Side-chain replacements in an antibody Fv against a cold shock domain-containing protein

A phenylalanine on a strand of the target, a cold shock domain-containing protein from a Chloroflexota bacterium, lies where the antibody's heavy and light chains both reach it. It belongs to an aromatic patch bordered by lysines and arginines. Nothing here is measured in a laboratory; structures and outcomes alike are computed predictions.

Target sequence: MLDSGRSQPGQGTPRKRSSAGDNFAKELATDVAQNGTIKRLVMDRGFGFLSGEDGKEYFFHRSSVEGSFEGLQEGQKVSFDVEASAPKGPRASRVRVA

Starting Fv: VH: QVQLQESGPGLVKPSETLSLTCTVSGFSESSYSFHWVRQAPGKGLEWLGVIYYDGSTNYNTPFTSRLTISVDTSKNQFSLKLSSVTAADTAVYYCARDLTFELAHWGQGTLVTVSS VL: EIVLTQSPDFQSVTPKEKVTITCRASQSVEDFLHWYQQKPDQSPKLLIKHAFLLESGIPSRFSGSGSGTDFTLTINSLEAEDAATYYCQQSNDDIWTFGQGTKLEIK

Co-folded model of the target and the binder:
Amino acid sequence: MLDSGRSQPGQGTPRKRSSAGDNFAKELATDVAQNGTIKRLVMDRGFGFLSGEDGKEYFFHRSSVEGSFEGLQEGQKVSFDVEASAPKGPRASRVRVA
Amino acid sequence: QVQLQESGPGLVKPSETLSLTCTVSGFSESSYSFHWVRQAPGKGLEWLGVIYYDGSTNYNTPFTSRLTISVDTSKNQFSLKLSSVTAADTAVYYCARDLTFELAHWGQGTLVTVSS
Amino acid sequence: EIVLTQSPDFQSVTPKEKVTITCRASQSVEDFLHWYQQKPDQSPKLLIKHAFLLESGIPSRFSGSGSGTDFTLTINSLEAEDAATYYCQQSNDDIWTFGQGTKLEIK
Repeated sequence: MLDSGRSQPGQGTPRKRSSAGDNFAKELATDVAQNGTIKRLVMDRGFGFLSGEDGKEYFFHRSSVEGSFEGLQEGQKVSFDVEASAPKGPRASRVRVA
Repeated sequence: QVQLQESGPGLVKPSETLSLTCTVSGFSESSYSFHWVRQAPGKGLEWLGVIYYDGSTNYNTPFTSRLTISVDTSKNQFSLKLSSVTAADTAVYYCARDLTFELAHWGQGTLVTVSS
Repeated sequence: EIVLTQSPDFQSVTPKEKVTITCRASQSVEDFLHWYQQKPDQSPKLLIKHAFLLESGIPSRFSGSGSGTDFTLTINSLEAEDAATYYCQQSNDDIWTFGQGTKLEIK
């Protein structure tokens, strides 16, 4: 979990990745499903990168993979959501084989 | 081939506000974050803050009361304002762009001297 | 804030030798640790991202290793143009930080 020593008041964000309010915000947020292609997998560290149809590269952690991270292969077609909440950056969630 | 170019006055008087602009060219997407980093002469790199794709900002702790980072999307520019400067703020100021949490693209830097 | 401590601060080295520079984080940064090279009067240049991923266009003599709190940048056969200052930087936190830098000089 990302946490800076003294500047992490919300363990985690302006909206604090918490309870029901966070779920409501996600329903209204800019999380947008799209297709992509696995570009690089770092199996022993549990993360990877994918290229979205928008031409951007996204980071994803194994905890964001639906199904088996170990079963993914570079070049494989996937679908994913663009993470709209903190931590900020081009991060994919709900990564799944397409 | 995004290019970043810092601009602004090279000399600022103590107690005044340092103001710099970073012009982004080659194509800029609002989905990326832009950072300011500075380096005092002979010293290391110091991260100042970031403006995220949604317009929100985050500043390094020593600067929270003096630093403002903003964006002008119509001009593909983002800016730095640092108030109440002293000689300790003399540095080369860089703008930089992160891609997947690393600072992949950097401007050439601009020296700002605070002269008492 | 996450403090990054590099070692050594300075090293004078002979060409063709293997060089290692370490970066220790005050708390885990997972794999969000990146390495930069800065030559005199130039902007920093990204070398290694996410602990060990070589950036495009960077010579293969550069490599990175580590995870969590202990990281190493290795230059396998030093070349004269590698004389520079090297910085680690973490992005595992809302506040990003750099190490203090390691200056390499050629003997």

Antibody residues carry the prefix H: (heavy) or L: (light), and target residues have none. Numbering is sequential along each chain and follows no antibody scheme. Each design makes one replacement in the reference, the best design up to that point, and is compared with it.

H:Y32W, in CDR-H1, is a predicted impairment. H:Tyr32 rests against Lys56, whereas the tryptophan variant cannot be placed reliably on the target. The larger ring may fit poorly beside the lysine, and tyrosine stays.

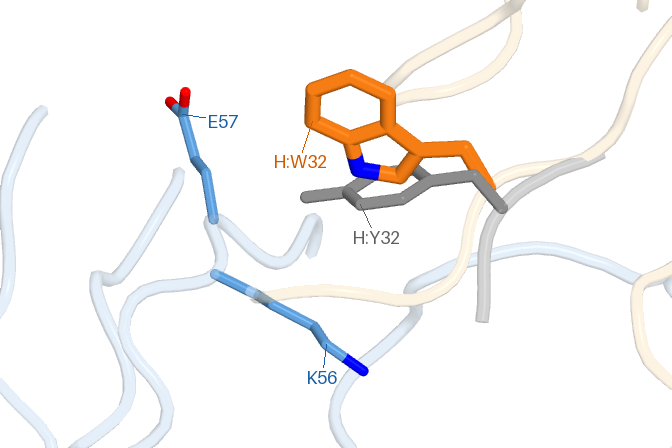
H:Y32W beside Lys56 and Glu57, with the old side chain gray, the new one orange and target residues blue. Only one of the repeated predictions is pictured each time, with dashes for its possible hydrogen bonds; a bond that most other predictions lack is treated as absent in the text.

For L:L53W, in CDR-L2, the predicted effect on binding is strongly unfavorable. L:Leu53 sits against Arg40, Val42 and Phe49 on the target's strands, and with tryptophan no dependable binding mode emerges. This surface seems to suit a compact aliphatic group better than a broad, rigid ring, and leucine is kept.

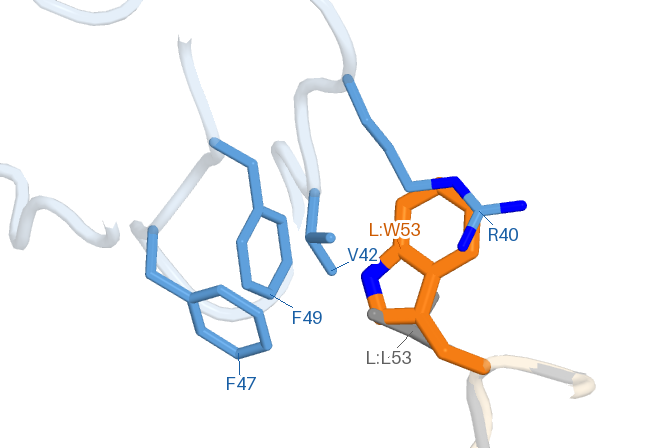
L:L53W with Arg40, Val42, Phe47 and Phe49.

Variant H:Y53A, in CDR-H2, shows a computed loss in affinity. H:Tyr53 forms a hydrogen bond to the backbone of Ala84, and the alanine variant's placement is uncertain. A methyl group presumably gives up that bond while offering nothing in return, and the replacement is dropped.

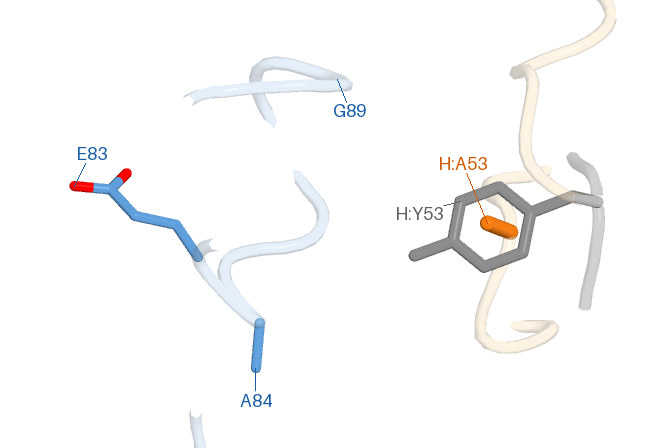
H:Y53A with Glu83, Ala84 and Gly89.

The L:L53K variant is expected to bind far more weakly than the reference. No well-defined complex replaces the one in which leucine covers Arg40, Val42 and Phe49. Lysine would bring a positive charge next to an arginine and onto a nonpolar surface. Together with the tryptophan result, this suggests that both shape and hydrophobicity matter here, and leucine again stays.

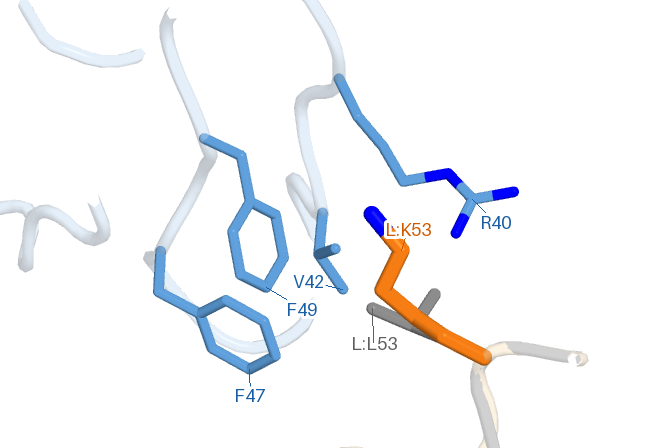
L:L53K with Arg40, Val42, Phe47 and Phe49.

The L:N92W variant, in CDR-L3, is predicted to bind less strongly and is set aside. L:Asn92 has no consistent target partner, and the variant has no reliable placement, so the contacts do not explain the result.

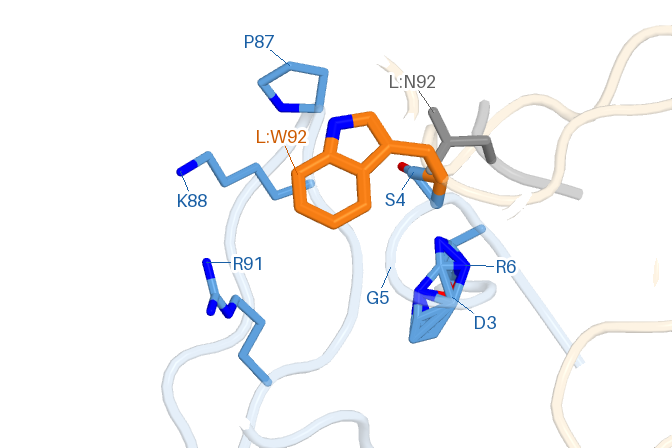
L:N92W with Asp3 to Arg6, Pro87, Lys88 and Arg91.

H:Y52E, in CDR-H2, is predicted to be a severe impairment. H:Tyr52 lies against Lys88, which also forms a salt bridge with H:Asp54. Although glutamate complements the lysine's charge, the variant finds no convincing position on the target. With an acid already at its tip, Lys88 may be better served by a ring along its hydrocarbon stem. The starting Fv remains the reference.

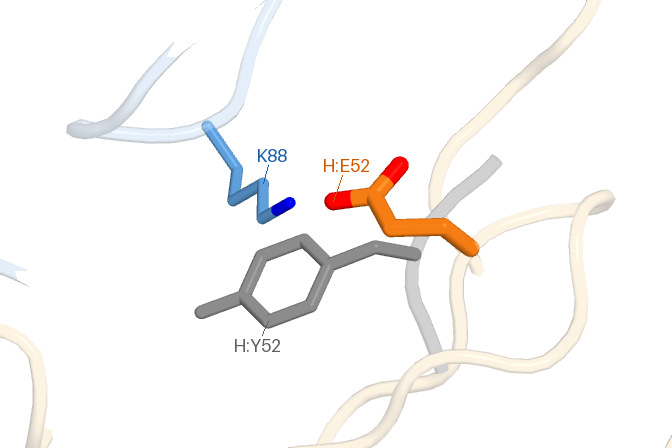
H:Y52E with Lys88.

For H:Y53E, the computed call on binding is strongly favorable. The tyrosine's hydrogen bond to the Ala84 backbone gives way to a salt bridge between H:Glu53 and Lys56. The Fv also moves on the target, and H:Ser31 stops packing against Lys56. Since alanine fares poorly here, removing the ring is apparently not enough. A longer polar side chain may support the new orientation, which could matter more than the charge pair itself. This design becomes the reference.

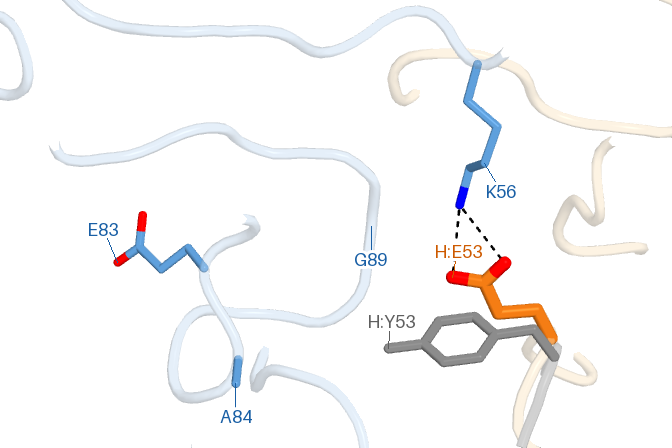
H:Y53E with Lys56, Glu83, Ala84 and Gly89.

Variant H:L99G, in CDR-H3, gives a predicted gain in affinity. Leucine and glycine both only graze Pro90, but the Fv repositions, so that neighboring H:Thr100 gains a hydrogen bond to Glu57 and the framework residue H:Thr73 meets Asp3. The benefit is plausibly indirect, with less bulk or a more flexible backbone letting the loop settle against the strand. The replacement is carried forward.

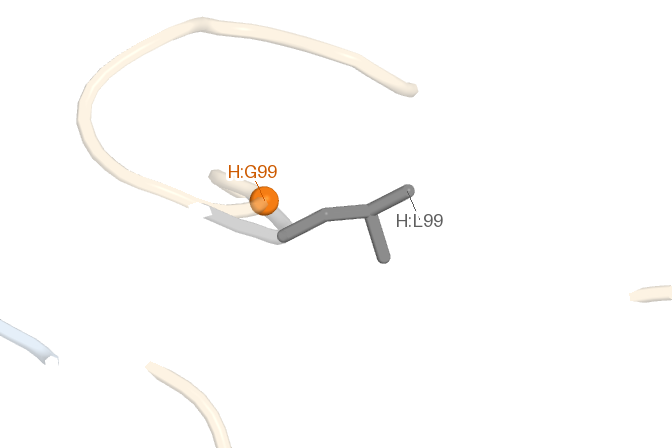
H:L99G, with no target residue near enough to be drawn.

The L:F52I variant, in CDR-L2, is expected to bind more strongly than the reference. L:Phe52 touches Val42 and Arg45 in the reference, while L:Ile52 keeps only Arg45, and the contact between H:Thr73 and Asp3 also disappears. These losses do not account for an improvement, although the smaller branched side chain may sit more comfortably along the arginine. Isoleucine joins H:Glu53 and H:Gly99 in the reference.

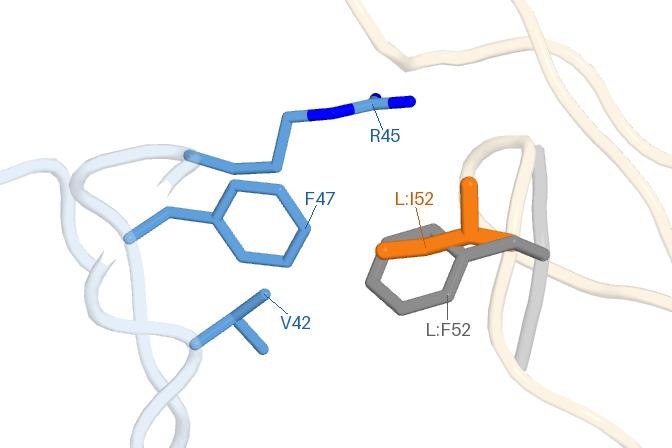
L:F52I with Val42, Arg45 and Phe47.

The H:E53H variant is predicted to bind about as strongly as the reference. By this stage H:Glu53 makes only marginal contact with Lys56, and histidine, in a shifted complex, has no lasting partner. The earlier salt bridge therefore seems dispensable in this background. Glutamate is retained.

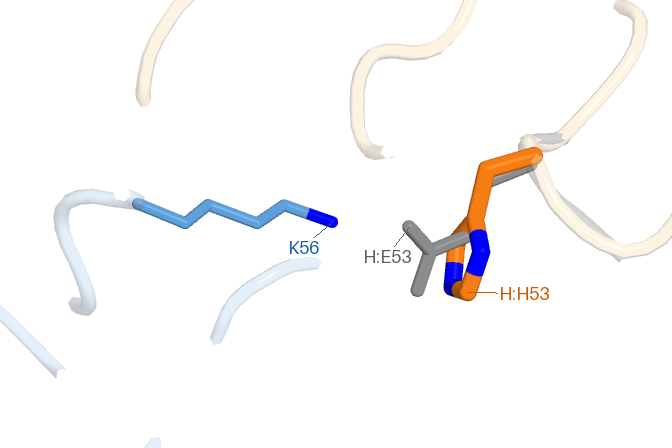
H:E53H with Lys56.

H:E53R is a predicted wash. In place of the glutamate's faint contact with Lys56, H:Arg53 forms a salt bridge with the target's Asp54 and a hydrogen bond to Tyr58. The Fv moves, and the backbone of H:Gly99 gains a hydrogen bond to Lys56. These bonds bring no net advantage, which suggests that the position accepts sizable polar side chains of either charge. The reference is unchanged.

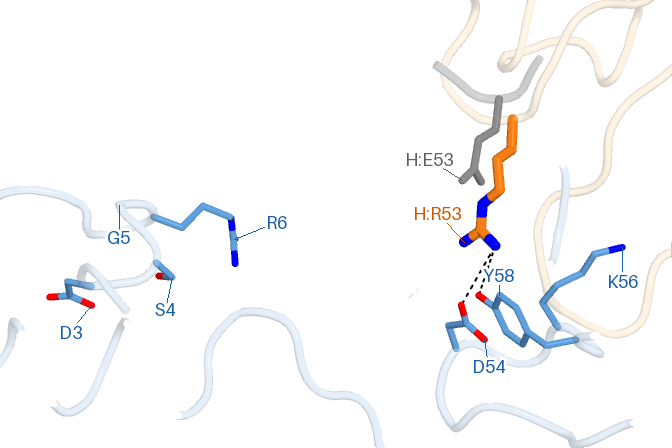
H:E53R with the target's Asp54, Lys56, Tyr58 and Asp3 to Arg6.

For H:S33Y, in CDR-H1, the predicted effect on binding is neutral. H:Ser33 has no stable contact, whereas tyrosine reaches the target loop at Gly89 and Pro90, and an accompanying shift brings H:Ser30 against Gly55. The added packing may be offset by the rearrangement. Serine stays.

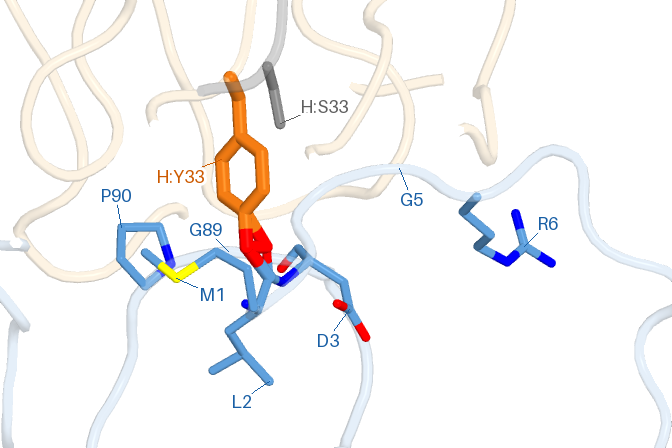
H:S33Y with Gly89, Pro90 and residues near the target's N terminus.

Variant L:E30Q, in CDR-L1, shows essentially no change in computed affinity. The Fv's position alters, but neither the acid nor the amide engages the target consistently. The charge here appears unimportant, and the replacement is not adopted.

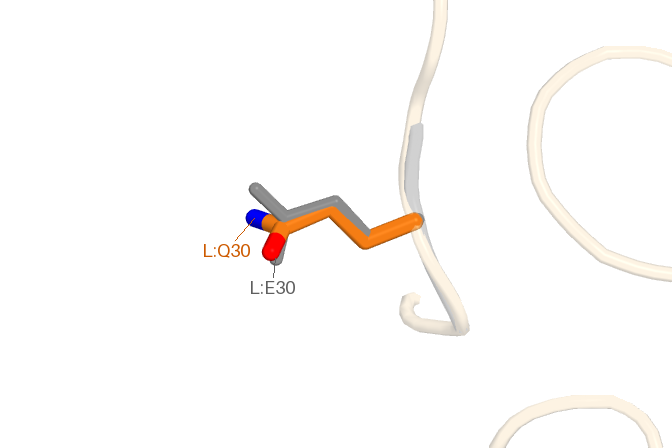
L:E30Q, with no target residue close enough to appear.

The L:S91T variant, in CDR-L3, is expected to bind on par with the reference. Neither side chain holds a contact with the target, so the extra methyl group seems to be tolerated without contributing. Serine is kept.

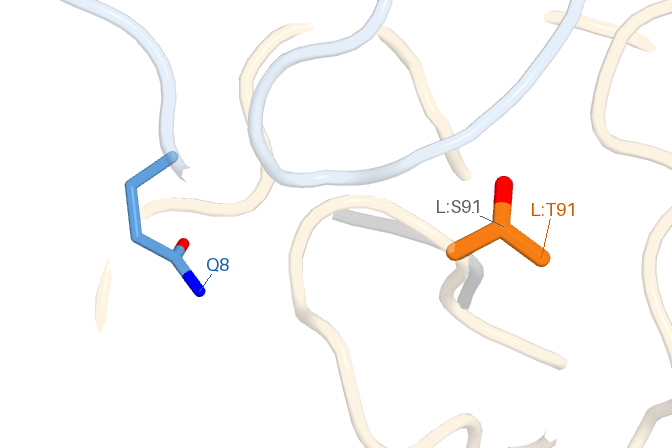
L:S91T with Gln8.

The H:T100D variant, in CDR-H3, is predicted to bind far less strongly. H:Thr100 nestles against Phe49, Tyr58 and Phe59 while hydrogen bonding to Glu57, and with aspartate no trustworthy complex is obtained. Threonine offers a methyl group for the aromatic surface and a hydroxyl for polar bonding. Aspartate would likely bury a negative charge among the rings and close to a glutamate. Threonine remains.

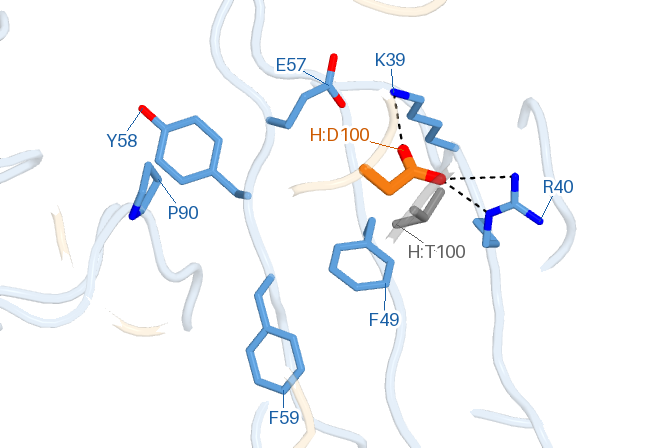
H:T100D with Phe49, Glu57, Tyr58, Phe59 and nearby target residues.

H:S30G, in CDR-H1, is predicted to make little difference. H:Ser30 hydrogen bonds to the backbone of the target's Asp54, which glycine merely brushes. That bond seems to be worth little, perhaps because water can take its place, and the reference stands.

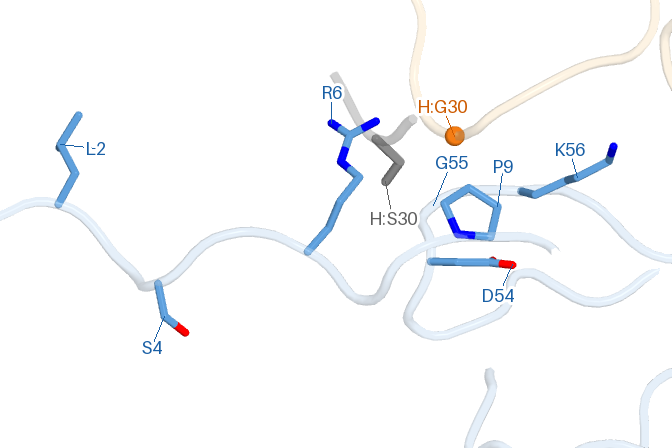
H:S30G with the target's Asp54, Gly55, Lys56 and N-terminal residues.

The best design overall carries H:Y53E, H:L99G and L:F52I, and it is predicted to bind far better than the starting Fv.

Final Fv: VH: QVQLQESGPGLVKPSETLSLTCTVSGFSESSYSFHWVRQAPGKGLEWLGVIYEDGSTNYNTPFTSRLTISVDTSKNQFSLKLSSVTAADTAVYYCARDGTFELAHWGQGTLVTVSS VL: EIVLTQSPDFQSVTPKEKVTITCRASQSVEDFLHWYQQKPDQSPKLLIKHAILLESGIPSRFSGSGSGTDFTLTINSLEAEDAATYYCQQSNDDIWTFGQGTKLEIK

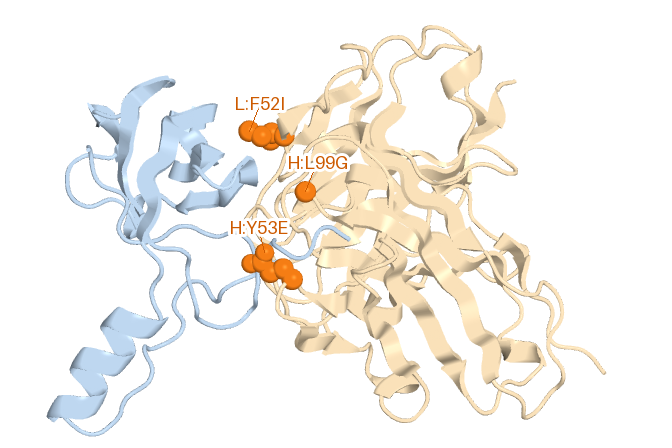
The whole final complex, with the target pale blue, the Fv pale orange and the side chains that differ from the start as orange spheres.

Against this target, the predictions favor uncharged, well-fitting side chains over the strand surface formed by Val42, Phe47, Phe49, Tyr58 and Phe59. The clearest cases are H:Thr100, which combines packing with a hydrogen bond, and L:Leu53, a nonpolar residue of moderate size. L:His50, L:Phe32 and H:Phe101 add rings to this surface in the modelled complex, though their importance is untested. At the basic border, Lys88 is held by the ring of H:Tyr52 and the charge of H:Asp54, with a hydrogen bond from H:Ser56. Arg45 is similarly met by nonpolar L:Ile52, acidic L:Asp31 and the backbone of L:Gly66.

The predictions also favor glycine over leucine at H:99, isoleucine over phenylalanine at L:52, and a sizable polar residue at H:53, where glutamate, histidine and arginine perform alike in the final background. They weigh most heavily against aspartate at H:100, tryptophan or lysine at L:53 and glutamate at H:52, and also against alanine at H:53 and tryptophan at H:32 or L:92. The replacements tried at H:30, H:33, L:30 and L:91 leave predicted binding about where it is, even when they add or remove a contact.